The target is a cupin 2 conserved barrel domain-containing protein from the Parcubacteria group. Its binding site consists mostly of loops, with a few strand residues.

Target sequence: MKVSACVGTTVSRLAPVEGLQCLRVEVAPHGEIPLHRHDCAATMIVIAGTARKLLASGRPGRMVRAGEVVVKQPRELHGFVDIGPEGFKFISLSSGEGIVKGESTWDIEFA

The binder is a nanobody (VHH), which starts as: EVQLVESGGGVVQPGGSLRLSCVASRIDISNSLMAWYRQTPGNQRDWLATISTSGYIYYADSVKGRFTVSRDNAKNTVYLQMNSLRPEDTALYYCRDQVNNYWGQGTLVTVSS

Backbone model:
């Protein structure tokens, strides 16, 4: 599914594991995921490419790359900008009701 | 040589306004994450604001509501509009191309009380 507020971003549901929602997220090279938060805790496993993580304030933080794991606490503000030339792809594992609710709702709150 | 050149700094009274410009040469900043920073003597540069390629803008709490960033890609320029200036805003102001890691040389803003 496309997320209109997240330029160049597509989200696919994967088979759930032990009650965790599993998403594949792909961000195109000129895309971004703006500063946002969601109610559930989530773990990101980066599988390809690079992006710059925004700190909770919106300040640009460090580059994140394939092989890295990023853990997000419930309602922690985060985002990804400065997407590398090969894009940015990750798996998201989230607790509770997850991030995607219903058919086309990526239930995130933008800052 | 790649250059970022800030301009528009000067002396202003508290409560006043200034508009800073950052013009890039020999690099296209239209697809770059651009930021504004400031620095006082003896201190590290403080992040103020960032504008993304998609036009999202993030501000440090110290300037939110008073400072506004904008971008004019046709002029290869980023702006910082500073309103309601305070003596603590006195600093050397830099723009930064975060993607390519270029800094300007800075423009001085003095808010005298």
């Amino acid at each position: 599914m496309k997320v209109s507020a997240c330029v160049g971003t597509t989200v696919s549901r994967l088979a759930p594991v032990e009650g965790l929602q599993c998403l594949r997220v792909e961000v195109a090279p000129h895309g971004e995921i703006p500063l946002h938060r969601h109610d559930c805790a989530a773990t990101m496993i980066v599988i390809a490419g690079t992006a710059r993580k925004l700190l909770a304030s919106g300040r640009p933080g460090r580059m994140v790359r394939a092989g890295e794991v990023v853990v997000k606490q419930p309602r922690e503000l985060h985002g990804f900008v400065d997407i590398g030339p090969e894009g940015f792809k990750f798996i998201s594992l989230s607790s509770g009701e997850g991030i995607v609710k219903g058919e086309s709702t990526w239930d995130i709150e933008f800052a | 040589e790649v250059q970022l050149v800030e301009s528009g700094g000067g002396v202003v009274q508290p409560g006043g306004s200034l508009r800073l410009s950052c013009v890039a040469s020999r690099i296209d900043i239209s697809n770059s994450l651009m930021a504004w920073y400031r620095q006082t003597p003896g201190n590290q540069r403080d992040w103020l604001a960032t504008i993304s390629t998609s036009g999202y803008i993030y501000y440090a709490d110290s300037v939110k509501g008073r400072f506004t960033v904008s971008r004019d890609n046709a002029k290869n320029t980023v702006y910082l509009q500073m309103n309601s200036l305070r003596p603590e805003d006195t600093a050397l102001y830099y723009c930064r191309d975060q993607v390519n890691n270029y800094w300007g040389q800075g423009t001085l803003v003095t808010v005298s009380s």

Numbering is sequential along each chain and follows no antibody scheme. At the outset, the binder's CDR2 loop lies against target Glu32, Pro34, Leu35 and Leu54, while framework Trp47 covers target Gly58 to Pro60. CDR1 and CDR3 reach target His30, Arg52, Pro60, Val81 and Asp82. All structures and binding effects described here are computed, and none has been measured.

## Round 1: Leu33

Binder Leu33, in CDR1, rests against target Pro60 and Val81 and is changed to Lys. In silico, the variant's affinity falls far below that of the parent sequence, the best design so far. No reliable bound structure emerges. A charged amine is probably costly to bury against these nonpolar residues.

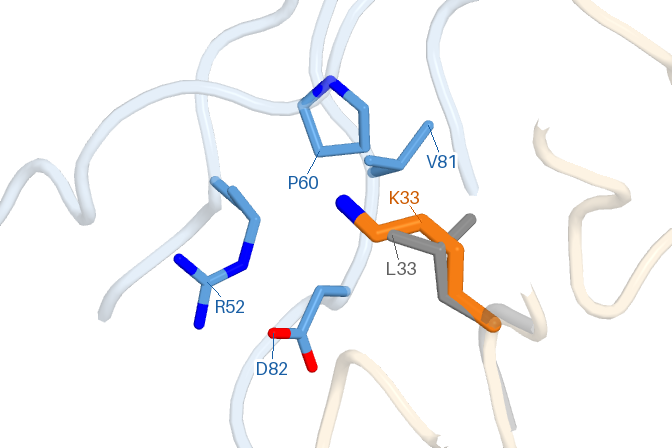
Binder Leu33 to Lys near target Pro60 and Val81, with the old side chain gray, the new one orange and target residues blue. These views use one predicted model apiece and draw its polar contacts as dashes; a bond that most other predictions lack is treated as absent in the text.

## Round 2: Thr50

Thr50 to Val alters a CDR2 residue that touches target Pro60. Predicted affinity turns out much lower, and the binder's placement is uncertain. Valine has nearly the shape of threonine, which suggests that the hydroxyl matters, although the starting contacts do not show why.

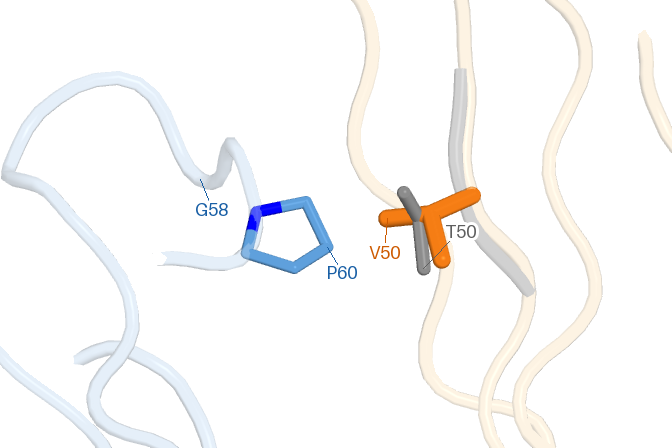
Binder Thr50 to Val beside target Gly58 and Pro60.

## Round 3: Ser54 and Tyr56

In CDR2, Ser54 to Lys accompanies Tyr56 to Met. The serine hydrogen-bonds to target Glu32; the tyrosine bonds to the backbone of target Ala5 and lies against Glu32 and Pro34. With both substitutions, the nanobody is expected to bind far worse. Its position is unresolved. Lost hydrogen bonds may be responsible, but the effects cannot be separated here.

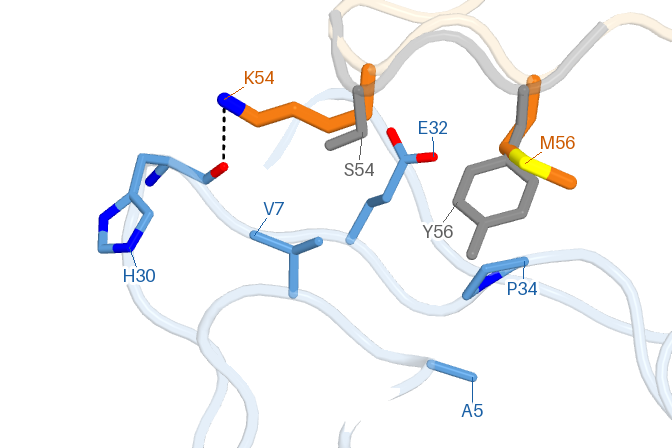
Binder Ser54 to Lys and Tyr56 to Met near target Ala5, Glu32 and Pro34.

## Round 4: Ser52 and Tyr56

Ser52 to Tyr replaces another CDR2 hydrogen-bond partner of target Glu32, while Tyr56 to Phe removes the hydroxyl facing target Ala5. Computed affinity declines sharply, and no dependable complex is obtained. Crowding at binder position 52, loss of the neighboring tyrosine's hydroxyl, or both could contribute.

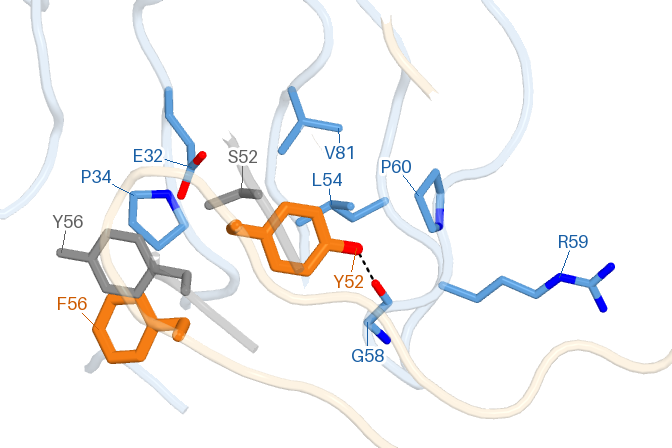
Binder Ser52 to Tyr and Tyr56 to Phe near target Glu32, Pro34 and Val81.

## Round 5: Leu33 and Ser52

Leu33 to Thr shortens the binder side chain on target Pro60 and Val81, and Ser52 to Arg lengthens the one bonded to target Glu32. Modelled affinity turns out far lower, with the geometry left uncertain. Arginine complements glutamate in charge but may be too long here, and threonine offers less nonpolar surface than leucine.

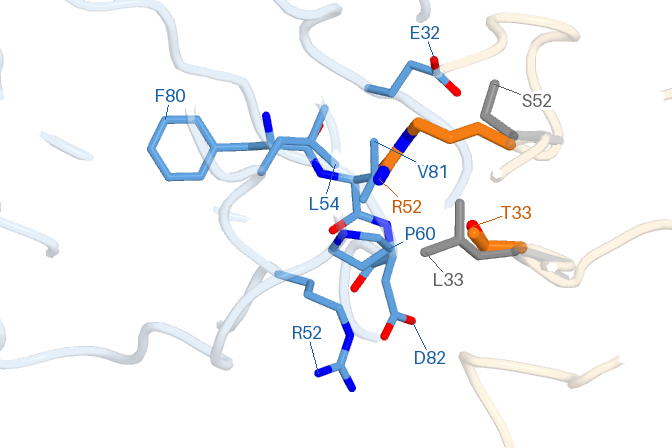
Binder Leu33 to Thr and Ser52 to Arg near target Glu32, Pro60 and Val81.

## Round 6: Tyr59

Tyr59 of CDR2 only grazes target Ser57. If it becomes Trp, the nanobody is predicted to bind much worse. The variant has no trustworthy bound model, and so marginal a contact does not explain the loss.

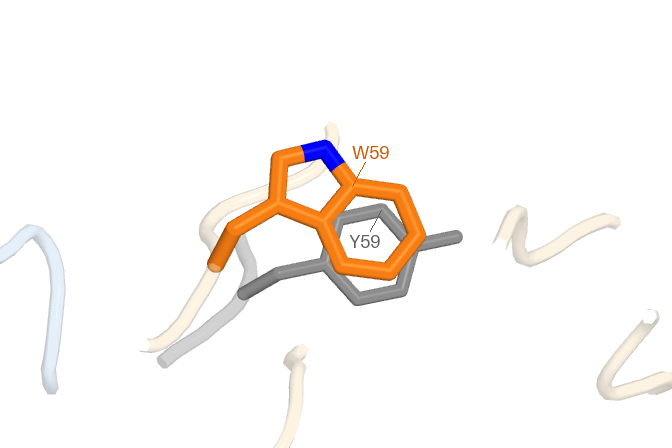
Binder Tyr59 to Trp, with no target residue close enough to draw.

## Round 7: Tyr59 and Gln98

Binder Tyr59 to Pro, beside target Ser57, is paired with Gln98 to Ser, in CDR3, where the glutamine leans on target Arg52 and Pro60. In silico, affinity declines relative to the parent sequence. New contacts cannot be assigned. Proline may distort the backbone, and serine may be too short to maintain the packing.

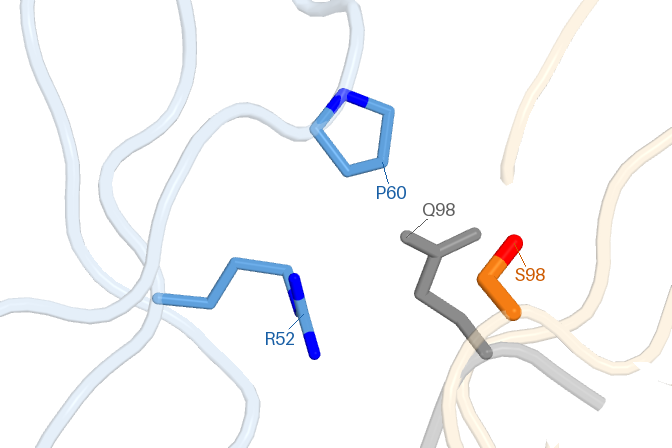
Binder Gln98 to Ser beside target Arg52 and Pro60.

## Round 8: Ser54

Binder Ser54 to Lys now appears alone, replacing a residue that bonds to target Glu32 through both backbone and side chain. Predicted affinity turns out lower, without a well-defined complex. The carboxylate seems to prefer a short, well-placed hydroxyl to a flexible positive charge. The larger loss in round 3 suggests that Tyr56 to Met carries its own cost.

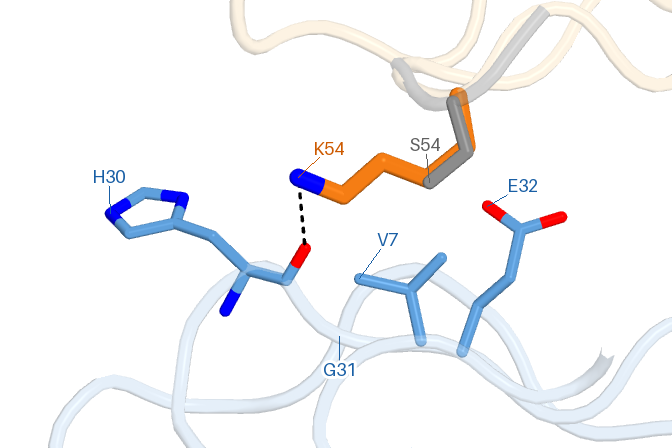
Binder Ser54 to Lys near target His30 and Glu32.

## Round 9: Thr53

Thr53 of CDR2 brushes target His30 and Glu32. With Thr53 to Gly, the nanobody is expected to bind better, and this variant becomes the parent sequence.

Glycine itself hardly meets target Glu32. Elsewhere, binder Thr50 gains a hydrogen bond to the backbone of target Gly58, and binder Gln98 trades packing on target Arg52 for a backbone hydrogen bond. Removing a branched side chain plausibly lets the loop and its neighbors settle more favorably.

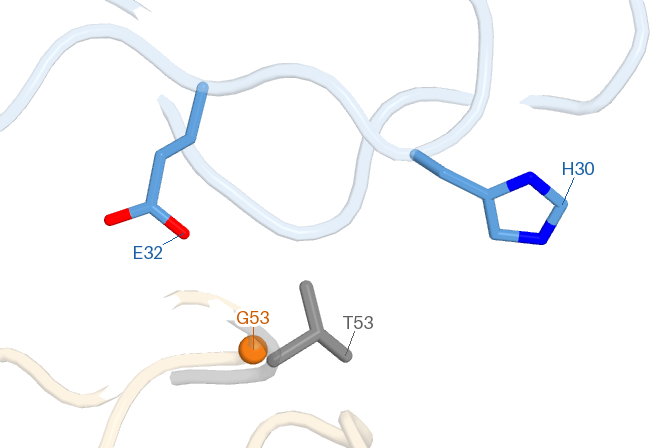
Binder Thr53 to Gly beside target His30 and Glu32.

## Round 10: Tyr56 and Tyr58

Tyr56 to His and Tyr58 to Asn are combined in CDR2. The first tyrosine now rests on target Pro34; the second bonds to the backbone of target Leu35 and fits against Leu35, Leu54 and Gly58. Computed affinity drops steeply, and no clear binding arrangement remains. The smaller, more polar residues probably cover this largely nonpolar surface poorly.

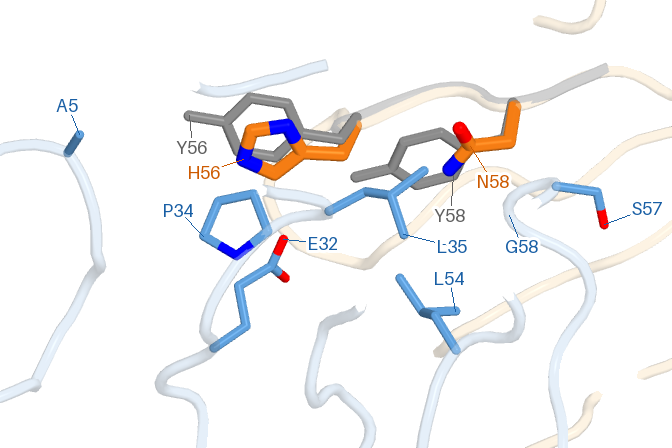
Binder Tyr56 to His and Tyr58 to Asn near target Pro34, Leu35 and Leu54.

## Round 11: Tyr58

Binder Tyr58 to Phe keeps the ring and removes the hydroxyl that bonds to the backbone of target Leu35. Modelled affinity turns out far lower. Although the variant cannot be placed reliably, so small a chemical change points to that hydrogen bond as an anchor.

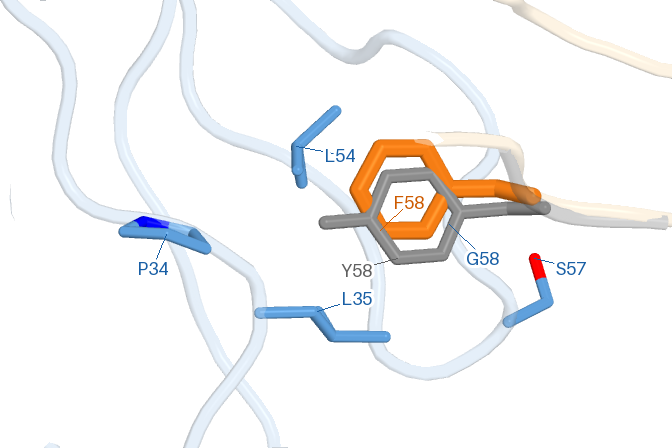
Binder Tyr58 to Phe near target Leu35, Leu54 and Gly58.

## Round 12: Gly53

Binder Gly53 makes only glancing contact with target Glu32. If it becomes His, the nanobody is predicted to bind worse.

Histidine lies against target His30 and Glu32, hydrogen-bonding to the former's backbone and to the latter. However, binder Thr50 loses its bond to target Gly58, and binder Ser54 its packing on target Glu32. The added bulk appears to shift the loop away from more valuable interactions.

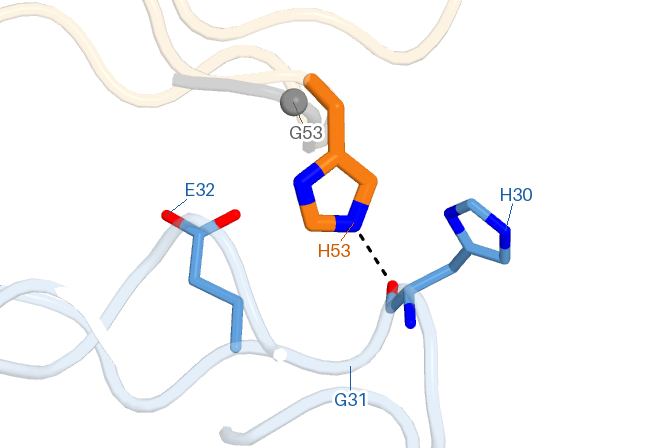
Binder Gly53 to His beside target His30, Gly31 and Glu32.

## Round 13: Thr50 and Gly53

Thr50 to Ile replaces the binder residue bonded to target Gly58 and touching Pro60, while Gly53 to Asn adds a side chain near target Glu32. In silico, affinity falls far below that of the parent sequence, and the bound structure is uncertain. Isoleucine, like valine, lacks the hydroxyl, though the asparagine may share responsibility.

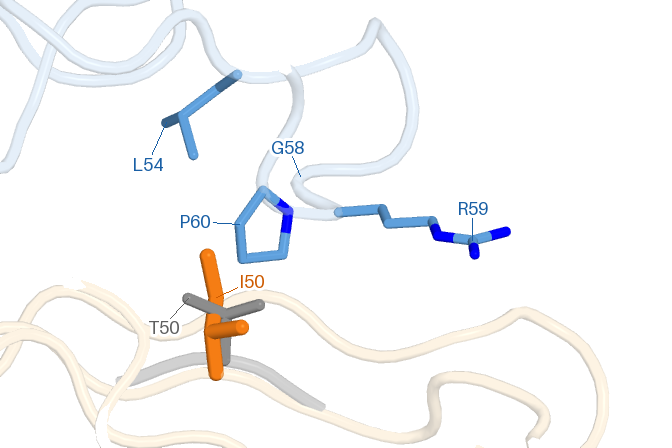
Binder Thr50 to Ile near target Gly58 and Pro60.

## Round 14: Gln98

Binder Gln98, which touches target Pro60 and makes a backbone hydrogen bond to target Arg52, is changed to Phe. Predicted affinity turns out higher, and the substitution is carried forward.

The ring packs against both target residues, while binder Leu33 takes over packing on target Asp82 from binder Val99. An aromatic face probably suits the proline ring and the arginine's long side chain better than a flexible amide does.

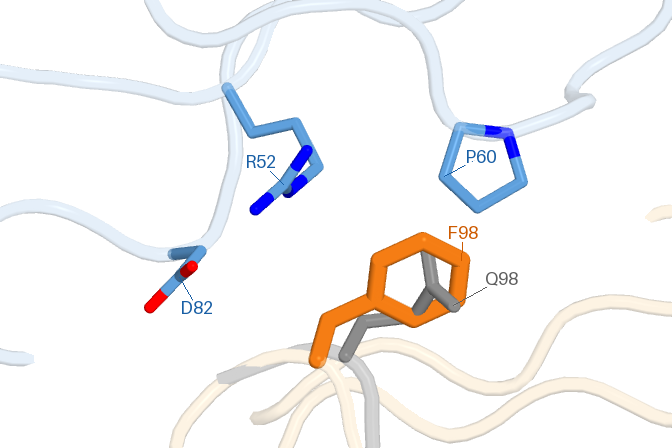
Binder Gln98 to Phe near target Arg52, Pro60 and Asp82.

## Round 15: Thr50

Binder Thr50 bonds to the backbone of target Gly58 and sits against Pro60. With Thr50 to Phe, the nanobody is expected to bind far worse.

The ring reaches target Leu54, Pro60 and Val81, and binder Tyr56 gains a bond to the backbone of target Leu35. But the threonine's bond is gone, binder Trp47 loses its packing on target Ser57, and binder Ser54 loses its backbone bond and packing with target Glu32. Extra nonpolar contact apparently cannot repay this disruption.

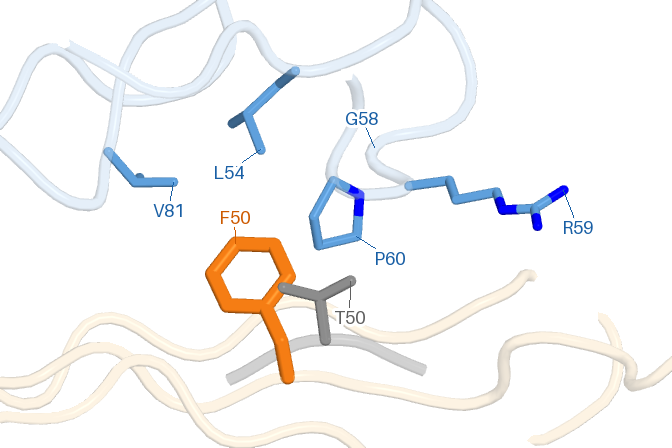
Binder Thr50 to Phe near target Leu54, Pro60 and Val81.

## Round 16: Ser52 and Val99

Ser52 to Thr adds a methyl group to a binder residue bonded to target Glu32. Val99 to Thr gives a hydroxyl to a CDR3 residue that skims target Asp82. Computed affinity improves, and both substitutions join the parent sequence.

Binder Thr52 keeps the bond and also touches target Val81, while binder Thr99 hydrogen-bonds to and packs against target Asp82. In addition, binder Leu33 reaches target Arg52, and the backbone of binder Gly53 bonds to target Glu32. Both changes plausibly refine the fit with little added bulk, but neither can be credited alone.

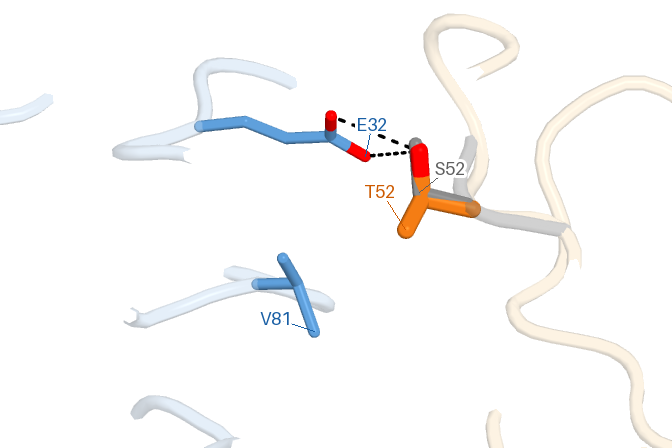
Binder Ser52 to Thr beside target Glu32 and Val81.

## Round 17: Thr52 and Tyr56

Binder Thr52 to Tyr, at target Glu32 and Val81, comes with Tyr56 to Met, at target Pro34. Modelled affinity turns out much lower.

The new tyrosine gives up the bond to target Glu32, instead contacting target Leu54 and Val81 and bonding to the Gly58 backbone. Methionine lies on target Glu32 and Pro34. Binder Thr50 and Gly53 lose their hydrogen bonds to the target, and binder Leu33 leaves target Val81. The tyrosine probably crowds its neighbors, though methionine may also contribute.

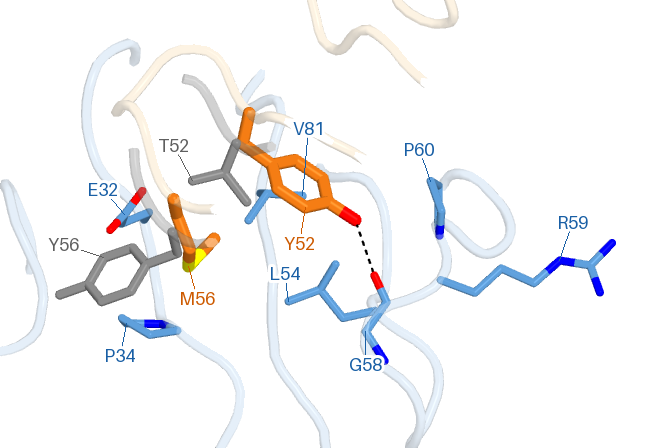
Binder Thr52 to Tyr and Tyr56 to Met near target Glu32, Pro34, Gly58 and Val81.

## Round 18: Asn31 and Gly53

Asn31 to Ser alters a CDR1 residue with no lasting target contact, and Gly53 to Ser one whose backbone bonds to target Glu32. With both, the nanobody is predicted to bind about equally well, and the parent sequence is retained.

Binder Ser53 hydrogen-bonds to target Glu32, while binder Ser54 loses its backbone bond to that residue. The gain and loss may roughly cancel.

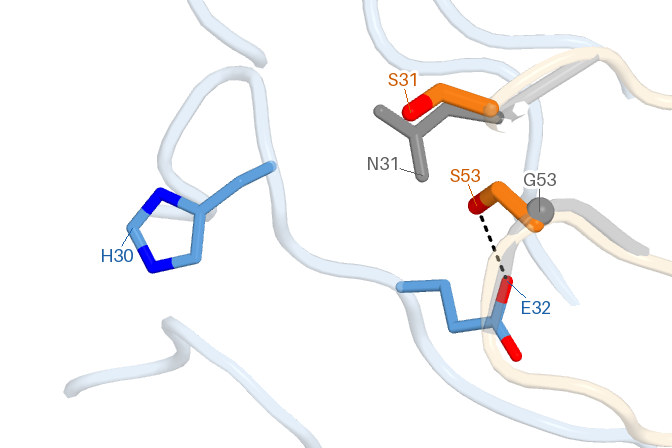
Binder Asn31 to Ser and Gly53 to Ser near target His30 and Glu32.

## Round 19: Tyr58 and Tyr59

Tyr58 to Trp replaces the binder ring bonded to the backbone of target Leu35, and Tyr59 to Arg changes its neighbor at the edge of target Ser57. In silico, affinity declines relative to the parent sequence.

Tryptophan keeps the packing and extends it to target Pro34, but lacks the hydrogen bond; arginine remains peripheral. Packing also shifts around target His30 and Glu32. The missing bond is a likely cause, consistent with round 11, though the substitutions are not separated.

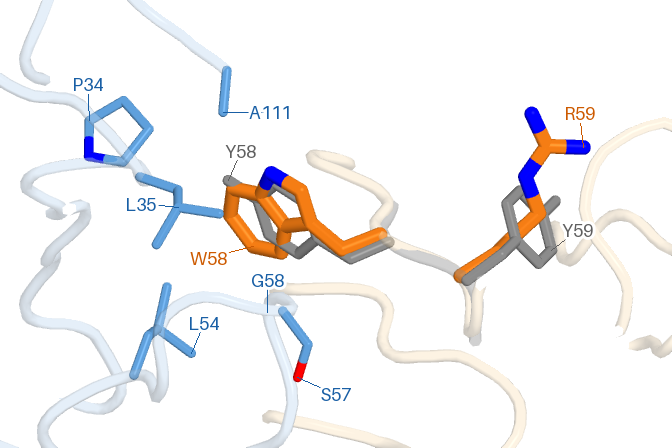
Binder Tyr58 to Trp and Tyr59 to Arg near target Pro34, Leu35 and Ser57.

## The resulting design

The best design comes from round 16 and carries Ser52 to Thr, Thr53 to Gly, Gln98 to Phe and Val99 to Thr. It is predicted to bind far better than the starting nanobody, and its interface is modelled with confidence.

Final sequence: EVQLVESGGGVVQPGGSLRLSCVASRIDISNSLMAWYRQTPGNQRDWLATITGSGYIYYADSVKGRFTVSRDNAKNTVYLQMNSLRPEDTALYYCRDFTNNYWGQGTLVTVSS

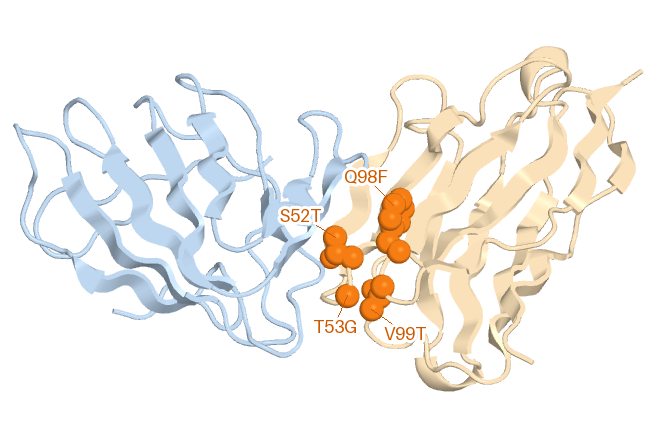
The whole final complex, with the target pale blue, the binder pale orange and side chains that differ from the start as orange spheres.

## What the target asks of a binder

The predictions favor precisely placed hydroxyls in CDR2. Binder Tyr58 and Thr50 combine packing with hydrogen bonds to the target backbone, at Leu35 and Gly58 respectively, and even their closest nonpolar analogs fare badly. Target Glu32 is best met by small, neutral binder residues: Thr or Ser at 52, Gly or perhaps Ser at 53, and Ser at 54.

Around target Pro60, the predictions favor nonpolar and aromatic surface, supplied by binder Leu33, Phe98 and Trp47, the last of which is never varied. Binder Thr99 offers a compact polar partner for target Asp82, although its benefit is seen only together with Thr52. Binder Tyr56, over target Pro34, is best retained on the evidence of paired substitutions, and so is binder Tyr59, for reasons its contacts do not reveal.

The changes to avoid in the binder are lysine at 33 or 54, bulky side chains at 50, 52 or 53, and loss of the hydroxyl at 50 or 58. In these models, new contacts tend to help when they leave the hydrogen bonds to target Glu32, Leu35 and Gly58 in place.